Client: Which surface of the target does this binder cover? The target is dodecin, a bacterial flavin-binding protein, and the binder is a 94-residue minibinder.

Target sequence: MRSTTTKRPQTASGKQGSQAMPESVYKVIELVGTSTESWEKAAKAAVDRAAKTLRDLRVAEVVQLDMQVANGKVEAYRAKVKVSFKFESK

Starting binder: GKEEIKRILEEFAKQAKKFIRPMAKRSRDGEEAEELFDFFRQFSEEFFKRARDDDGQLFKFSQGGGGEIAFRRKSKDTFDIRLRPFKRLRWILQ

Folding the sequences together gives this model.
């Protein structure tokens, strides 16, 4: 006895493939700001410079803080920050 | 020497507190910033106990989810102290 299997029609709605939901793409760059005075000034220097050249900065994230010491004195405060901005196709 | 290292570590802790506390109040992720502040507090206490070794060792301190602090001696008179937070410490720029 042979059985023939008929394909079942596809009538289910709600199949979710690629919706037109926006997927955001961001560029992330790392900047290192420096200061002889403080980490706040080091981070501010980096963020302020990025704000002058990059449009629509959204978020800044502190990745690393660094204190360099020589001869018993703090020579530099450095702040590495990630800044993100929306990637434009143009 | 030992006293020089101690003074530098006190300055490190002082600057970390100055940097972190204002961000914790302004951050949209304030809970994460406060956790990082607690990590710095714990680090200050533990680091004094461990950083008395001045033979040029590299050492790291990591506790909880706050971050990692590393000390690296580059020469007899130069070294750096580096902090990498594990939690996001960030702010909205717009």
């Amino acid at each position: 006895m042979r059985s023939t299997t008929t394909k079942r029609p596809q009538t289910a709605s709600g199949k979710q493939g690629s919706q037109a939901m926006p997927e955001s793409v961001y560029k992330v760059i790392e900047l290192v700001g420096t200061s002889t005075e403080s980490w706040e000034k080091a981070a501010k220097a980096a963020v302020d410079r990025a704000a002058k050249t990059l449009r629509d900065l959204r978020v800044a994230e502190v990745v690393q803080l660094d204190m360099q010491v020589a001869n018993g004195k703090v020579e530099a405060y450095r702040a590495k920050v990630k800044v993100s901005f929306k990637f434009e196709s143009k | 020497g030992k006293e020089e290292i101690k003074r530098i570590l006190e300055e490190f802790a002082k600057q970390a507190k100055k940097f972190i506390r204002p961000m914790a109040k302004r951050s949209r992720d304030g809970e994460e910033a406060e956790e990082l502040f607690d990590f710095f507090r714990q680090f200050s206490e533990e680091f004094f106990k461990r950083a008395r070794d001045d033979d040029g060792q590299l050492f790291k301190f990591s506790q909880g989810g706050g971050g990692e602090i590393a000390f690296r001696r580059k020469s007899k008179d130069t070294f750096d102290i580096r902090l990498r937070p594990f939690k996001r410490l960030r702010w909205i720029l717009q």

Consultant: It covers a long strand edge, roughly target Val59 to Ala70, and the neighboring helix bearing Trp39 and Val47. The binder's third and fourth strands pair with that edge through backbone hydrogen bonds, while its first helix lies over target Trp39 and Met67. All structures and outcomes here are computed predictions, with no experimental test behind them. Each design is built on, and compared with, the best so far, called the reference.

Client: What do L93I and Q94N do at the binder's tail? Leu93 sits against target Val47 and Leu57 through Ala60, while Gln94 grazes Leu57.

Consultant: They give a large predicted gain and become part of the reference. Ile93 keeps the same partners, including a backbone bond to target Arg58, and Asn94 has no lasting contact. Binder Lys74 gains a hydrogen bond to target Gln68. Isoleucine's branching may fit better, but the substitutions are not separated.

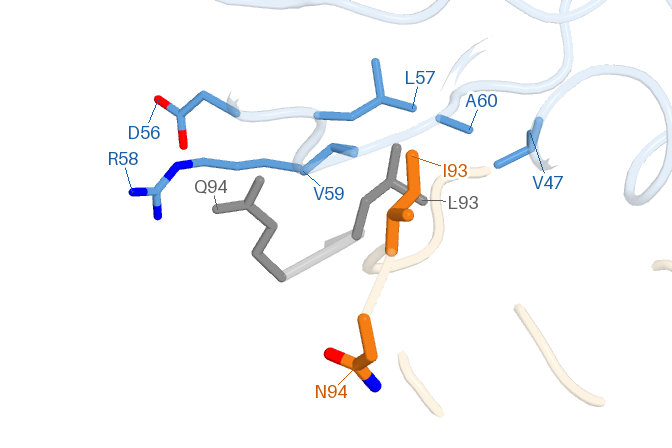
L93I and Q94N beside target Val47 and Asp56 through Ala60, with old side chains gray, new ones orange and target residues blue. Each close-up shows one of several predicted models, with close polar atoms joined by dashes; the discussion ignores those that don't recur across predictions.

Client: How about I8W, Q15I, I81W and R82Y? Ile8 touches target Val69, Gln15 meets target Trp39 and Tyr77, Ile81 pairs with target Met67, and Arg82 rests on target Gln64.

Consultant: That design ranks far worse, so the reference stays. The binder cannot be placed reliably, leaving no contacts to interpret. Three added aromatic side chains may crowd the interface or the binder's own fold.

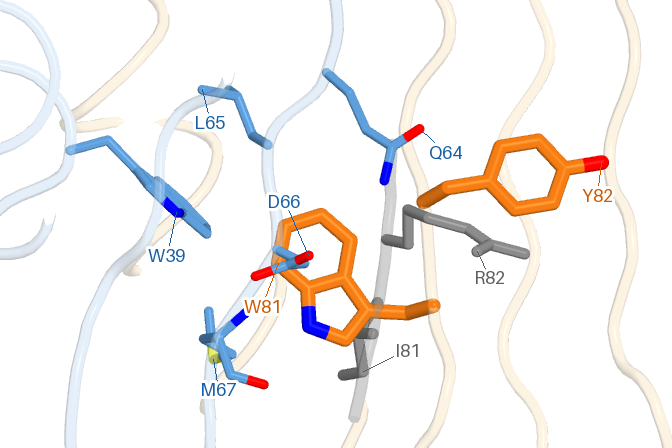
I81W and R82Y with target Trp39 and Gln64 through Met67.

Client: And F12M with Q15D? Both old residues touch target Trp39, with Phe12 also reaching target Met67 and Gln15 target Tyr77.

Consultant: Predicted affinity is much lower, and neither is kept. No dependable binding arrangement emerges. Removing a ring and placing a short acid beside the target's tryptophan could each be costly.

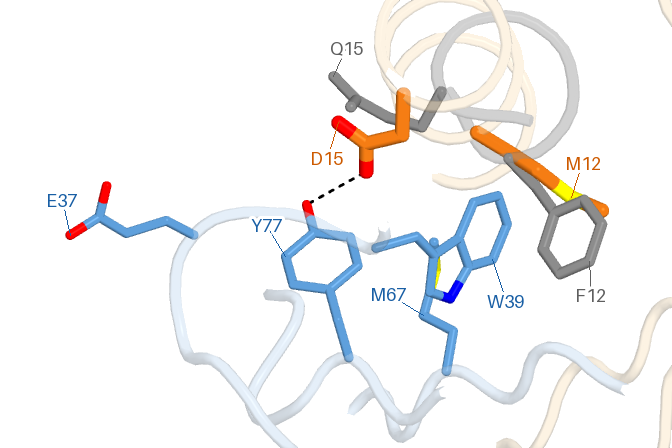
F12M and Q15D near target Glu37, Trp39, Met67 and Tyr77.

Client: What about I81T and L89F? These strand residues make backbone bonds to target Met67 and Val62, respectively, and Leu89 also leans on that valine.

Consultant: The pair brings a large predicted loss and is dropped. The docking is too uncertain to show why. Threonine offers less nonpolar surface and phenylalanine needs more room, so either might unsettle the strands.

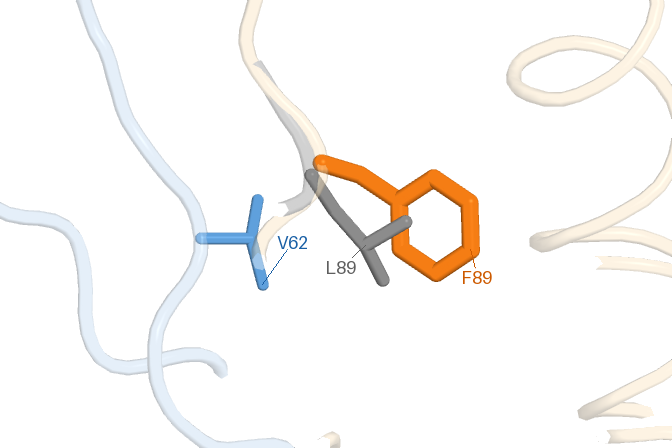
L89F beside target Val62.

Client: Take Q15R, R52K, D77G and F79Y. Gln15 lies against target Trp39 and Tyr77, and Arg52 has no regular partner. Binder Asp77 and Phe79 touch target Asn71 and Val69, respectively, and bond to their backbones.

Consultant: This ranks better and becomes the reference. Arg15 keeps both aromatic contacts and adds hydrogen bonds to target Tyr77 and the Glu37 backbone. Gly77 and Tyr79 retain the backbone bonds, Lys52 stays out of contact, and binder Arg82 gains a salt bridge to target Asp66. Arginine's long stem and hydrogen-bonding tip plausibly suit position 15, though the credit belongs to the set.

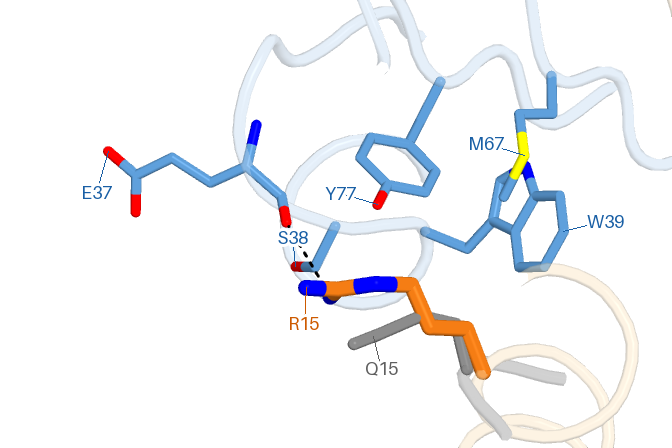
Q15R among target Glu37, Trp39, Met67 and Tyr77.

Client: What happens with M23A, T78D, R90L and W91Y? On the target, Val62 meets Met23, Val69 and Ala70 lightly brush Thr78, Val59 and Glu61 meet Arg90, and Ala43, Val47, Ala60 and Val62 surround Trp91.

Consultant: Predicted affinity is lower, so the reference holds. Ala23 loses contact, and Tyr91 keeps its backbone bond but packs only against target Ala43 and Val47. Leu90 keeps its neighbors, and Asp78 bonds to the backbone of target Asn71. Thinner packing around target Val62 may outweigh that addition.

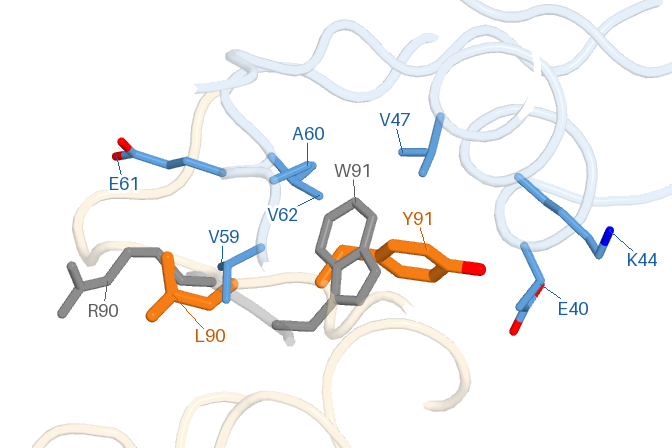
W91Y and R90L with target Val47 and Val59 through Val62.

Client: And K18N with I93L? Lys18 skims target Glu40, while Ile93 covers target Val47 and Leu57 through Ala60.

Consultant: The result is a predicted loss, and both are discarded. Asn18 still only skims its neighbor, and Leu93 lacks the contact with target Ala60. That fits a preference for isoleucine, although the starting leucine does reach that alanine and K18N may contribute.

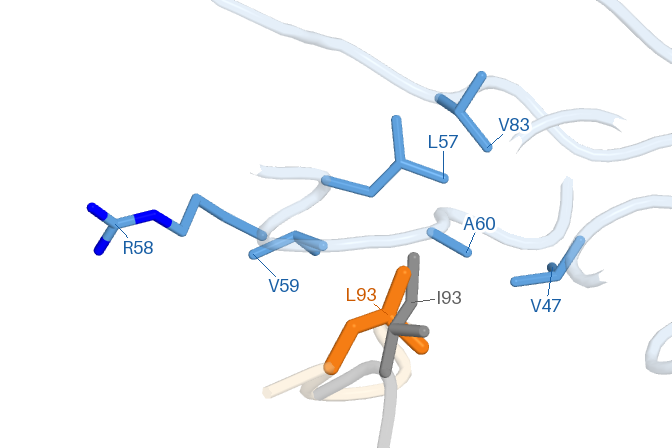
I93L against target Val47, Leu57 through Ala60, and Val83.

Client: What does D80L do? Asp80, on the third strand, has only glancing contact with target Met67 and Gln68.

Consultant: Predicted affinity is higher, making this the reference. Leu80 rests against target Asp66, and the backbone of binder Tyr79 gains a hydrogen bond to target Gln68. In the starting design Asp80 lies close to that target acid, so leucine probably relieves charge repulsion while adding packing. It also generally suits strands better than aspartate does.

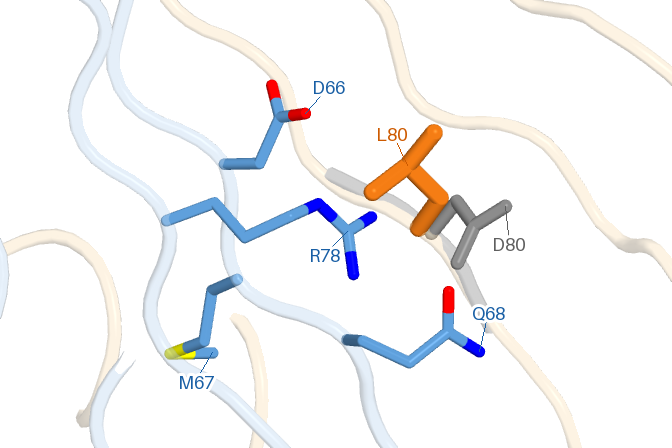
D80L beside target Asp66, Met67, Gln68 and Arg78.

Client: Consider R15I, K18Y, F19L and I92L. Arg15 engages target Trp39 and Tyr77, and Phe19 spans target Trp39, Glu40, Val62 and Leu65. Lys18 grazes target Glu40, and Ile92 target Arg58 and Val59.

Consultant: Together they rank far worse and are set aside. The model finds no trustworthy placement. Losing arginine's hydrogen bonding and phenylalanine's broad ring is a plausible cause, but no single substitution can be blamed.

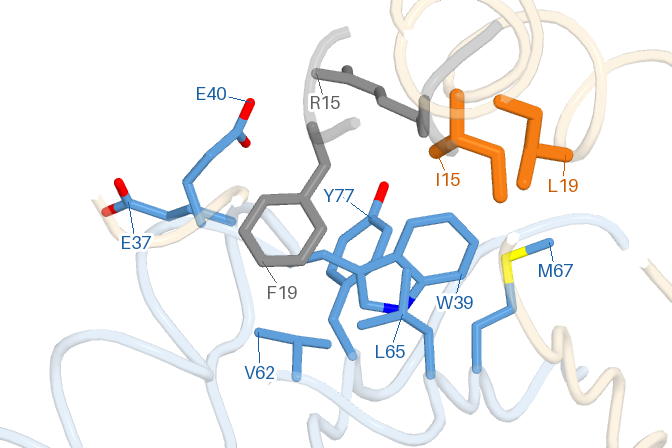
R15I and F19L with target Trp39, Glu40, Val62, Leu65 and Tyr77.

Client: How do T78D and W91L fare? Thr78 brushes target Gln68 through Ala70. Trp91 now lies against target Ala43, Lys44 and Val47, with a backbone bond to Ala60.

Consultant: They cause a large predicted loss, leaving the reference unchanged. The bound arrangement is unreliable, so it is only an inference that leucine is too small to reach the target helix.

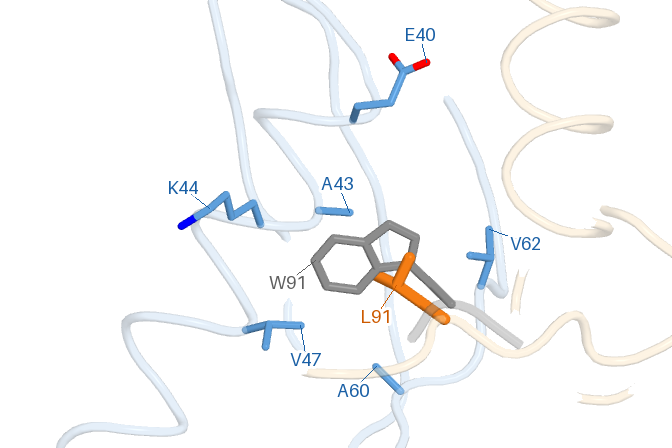
W91L near target Ala43, Lys44, Val47, Ala60 and Val62.

Client: What about P22I and R90F? Pro22, in the first helix, has no persistent target contact, and Arg90 touches target Val59.

Consultant: This design ranks far worse and is not kept. Ile22 reaches target Glu40, and Phe90 touches target Val59 and Glu61, so lost contacts do not explain it. Replacing proline might reshape the helix, or nonpolar groups might be poor neighbors for those acids.

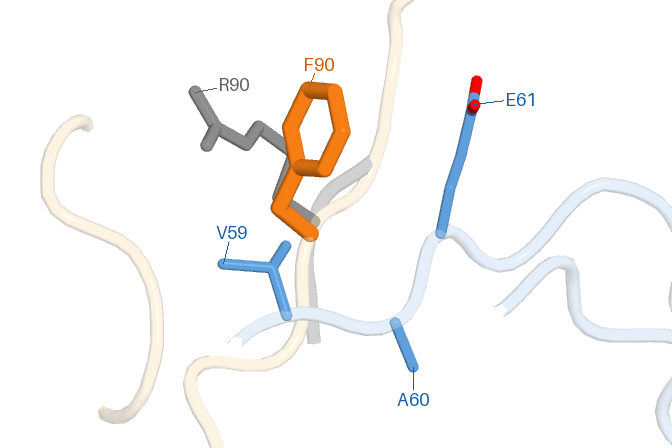
R90F beside target Val59, Ala60 and Glu61.

Client: And W91L alone, replacing the ring that meets target Ala43, Lys44 and Val47?

Consultant: Predicted affinity is lower, so Trp91 stays. Leu91 keeps the backbone bond but settles on target Ala60 and Val62 instead of the helix, and binder Met23 loses its contact with that valine. Tryptophan's reach therefore seems useful. The larger loss alongside T78D suggests that aspartate adds a cost in that pairing.

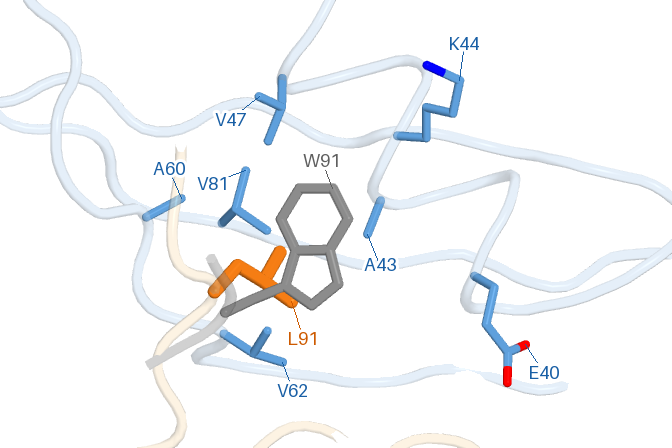
W91L with target Ala43, Lys44, Val47, Ala60, Val62 and Val81.

Client: What does R41D do? Arg41, in the binder's second helix, has no stable target partner.

Consultant: It ranks about the same, and the reference is retained. Asp41 has no partner either, which probably explains why reversing the charge matters so little.

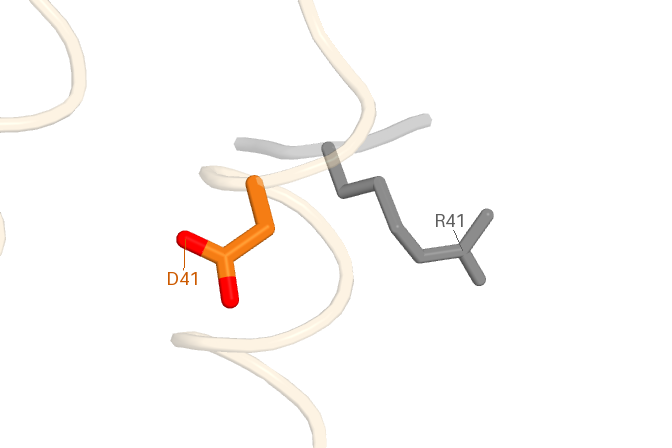
R41D, with the old binder overlaid on the new pose and no target residue near enough to draw.

Client: How about A16V with K18N? Ala16 touches target Trp39, and Lys18 just reaches target Glu40.

Consultant: Predicted affinity is much lower, and both are dropped. The new residues keep those contacts, but binder Tyr79 loses its bond to target Gln68 and its packing against Val69. Valine, bulkier and less suited to helices, may shift the binder, although K18N appears in another losing design and cannot be cleared.

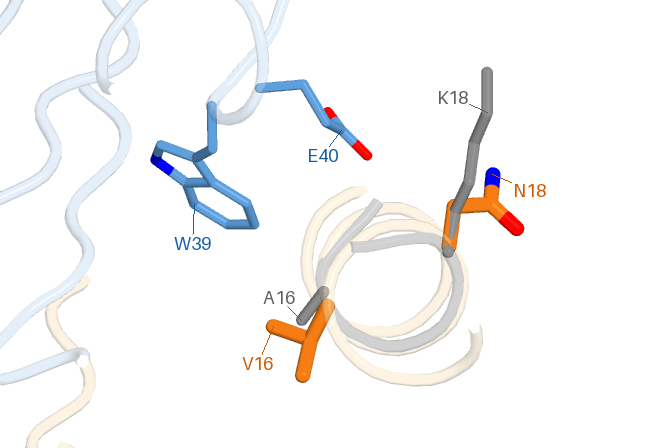
A16V and K18N beside target Trp39 and Glu40.

Client: And E34R? Glu34 sits in the second helix without a consistent target contact.

Consultant: Predicted affinity is essentially unchanged, so Glu34 remains. Arg34 also stays off the target, suggesting that charge here has little bearing on the interface.

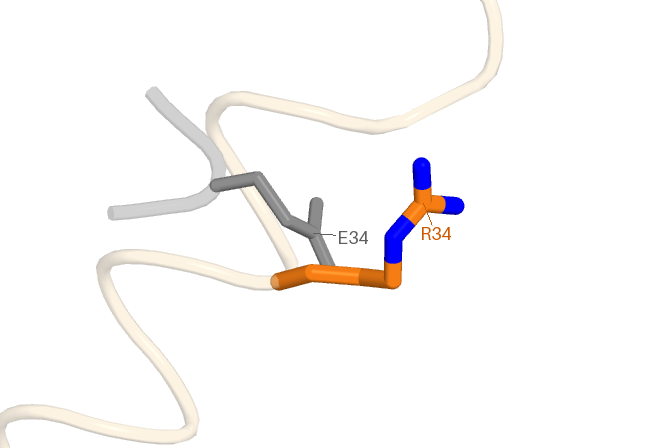
E34R, with no target residue close enough to show.

Client: What comes of W91E and I93V? Trp91 meets the target helix and bonds to target Ala60, while Ile93 covers the patch around target Val47 and bonds to Arg58.

Consultant: It is a predicted loss, and neither carries forward. Glu91 hardly reaches target Ala60, Val93 has no lasting contact, and binder Leu89 loses its backbone bond to target Val62. The fourth strand appears to loosen, perhaps because its pairing depends on nonpolar anchors.

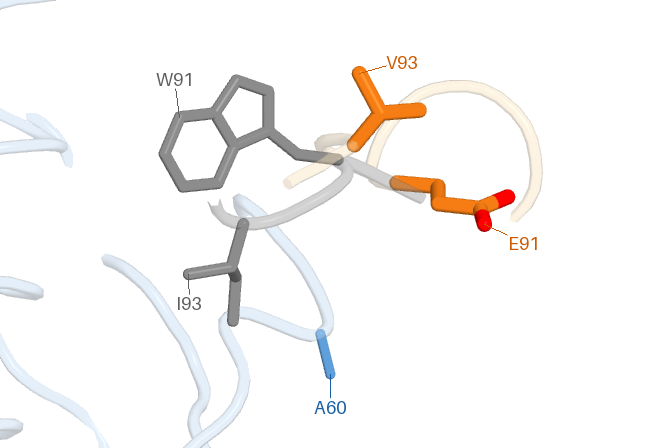
W91E and I93V near target Ala60, with the old binder overlaid on the new pose.

Client: What about F12V? Phe12 lies against target Trp39 and Met67.

Consultant: It ranks far worse, so the reference stands. Val12 keeps only the methionine contact. Binder Ala16 also loses target Trp39, and Tyr79 its bond to target Gln68, though binder Arg15 and Leu83 pick up contacts. A smaller side chain apparently lets the interface rearrange.

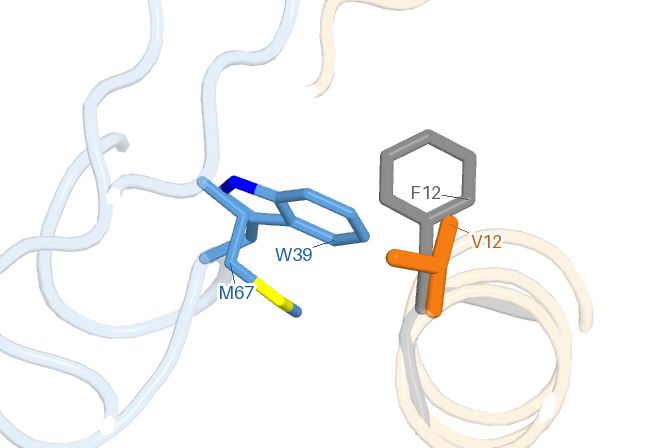
F12V with target Trp39 and Met67.

Client: And F12M alone, replacing that same ring beside target Trp39 and Met67?

Consultant: That is also a large predicted loss and is not adopted. Met12 touches only target Met67, and binder Ala16 and Tyr79 suffer the same losses. Neither a branched nor a flexible nonpolar chain replaces phenylalanine, which suggests that its flat ring matters.

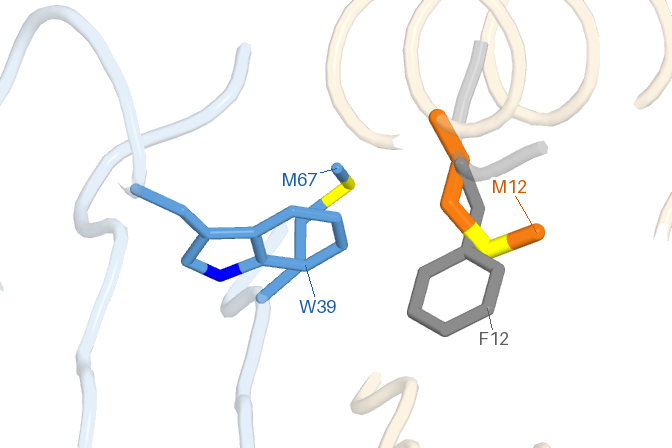
F12M with target Trp39 and Met67.

Client: Which design is best overall?

Consultant: The reference established by D80L, which also carries Q15R, R52K, D77G, F79Y, L93I and Q94N. It ranks far better than the start, and its interface is predicted with confidence.

Final binder: GKEEIKRILEEFAKRAKKFIRPMAKRSRDGEEAEELFDFFRQFSEEFFKRAKDDDGQLFKFSQGGGGEIAFRRKSKGTYLIRLRPFKRLRWIIN

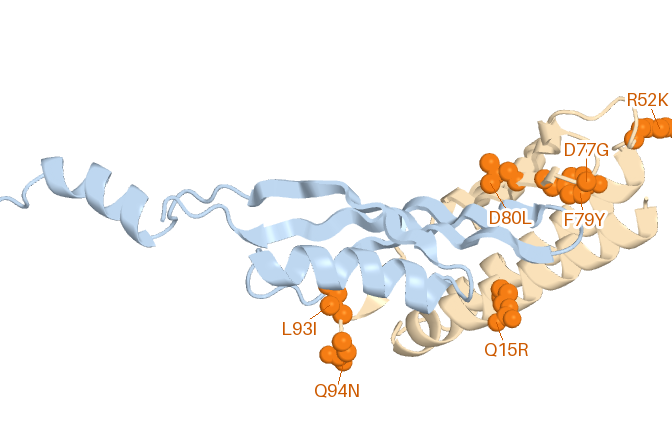
The whole final complex, with the target pale blue, the binder pale orange and side chains that differ from the start as orange spheres.

Client: So what does this target want from a binder?

Consultant: The predictions favor backbone pairing along the target's strand edge, through binder positions 77, 79, 81, 83, 89, 91 and 93, supported by closely fitted side chains. Around target Trp39 they favor phenylalanine at 12 and, less certainly because the evidence comes from combined substitutions, arginine at 15, small alanine at 16 and phenylalanine at 19. Near target Val47 they favor a large tryptophan at 91 and probably isoleucine at 93. Beside target Asp66, leucine at 80 is preferred to aspartate, with binder Arg82 supplying an opposite charge.

They disfavor shrinking the aromatic anchors or crowding the interface with bulk, and extra contacts alone do not ensure a predicted gain. Charge reversals at binder positions 34 and 41, away from the target, offer no predicted advantage.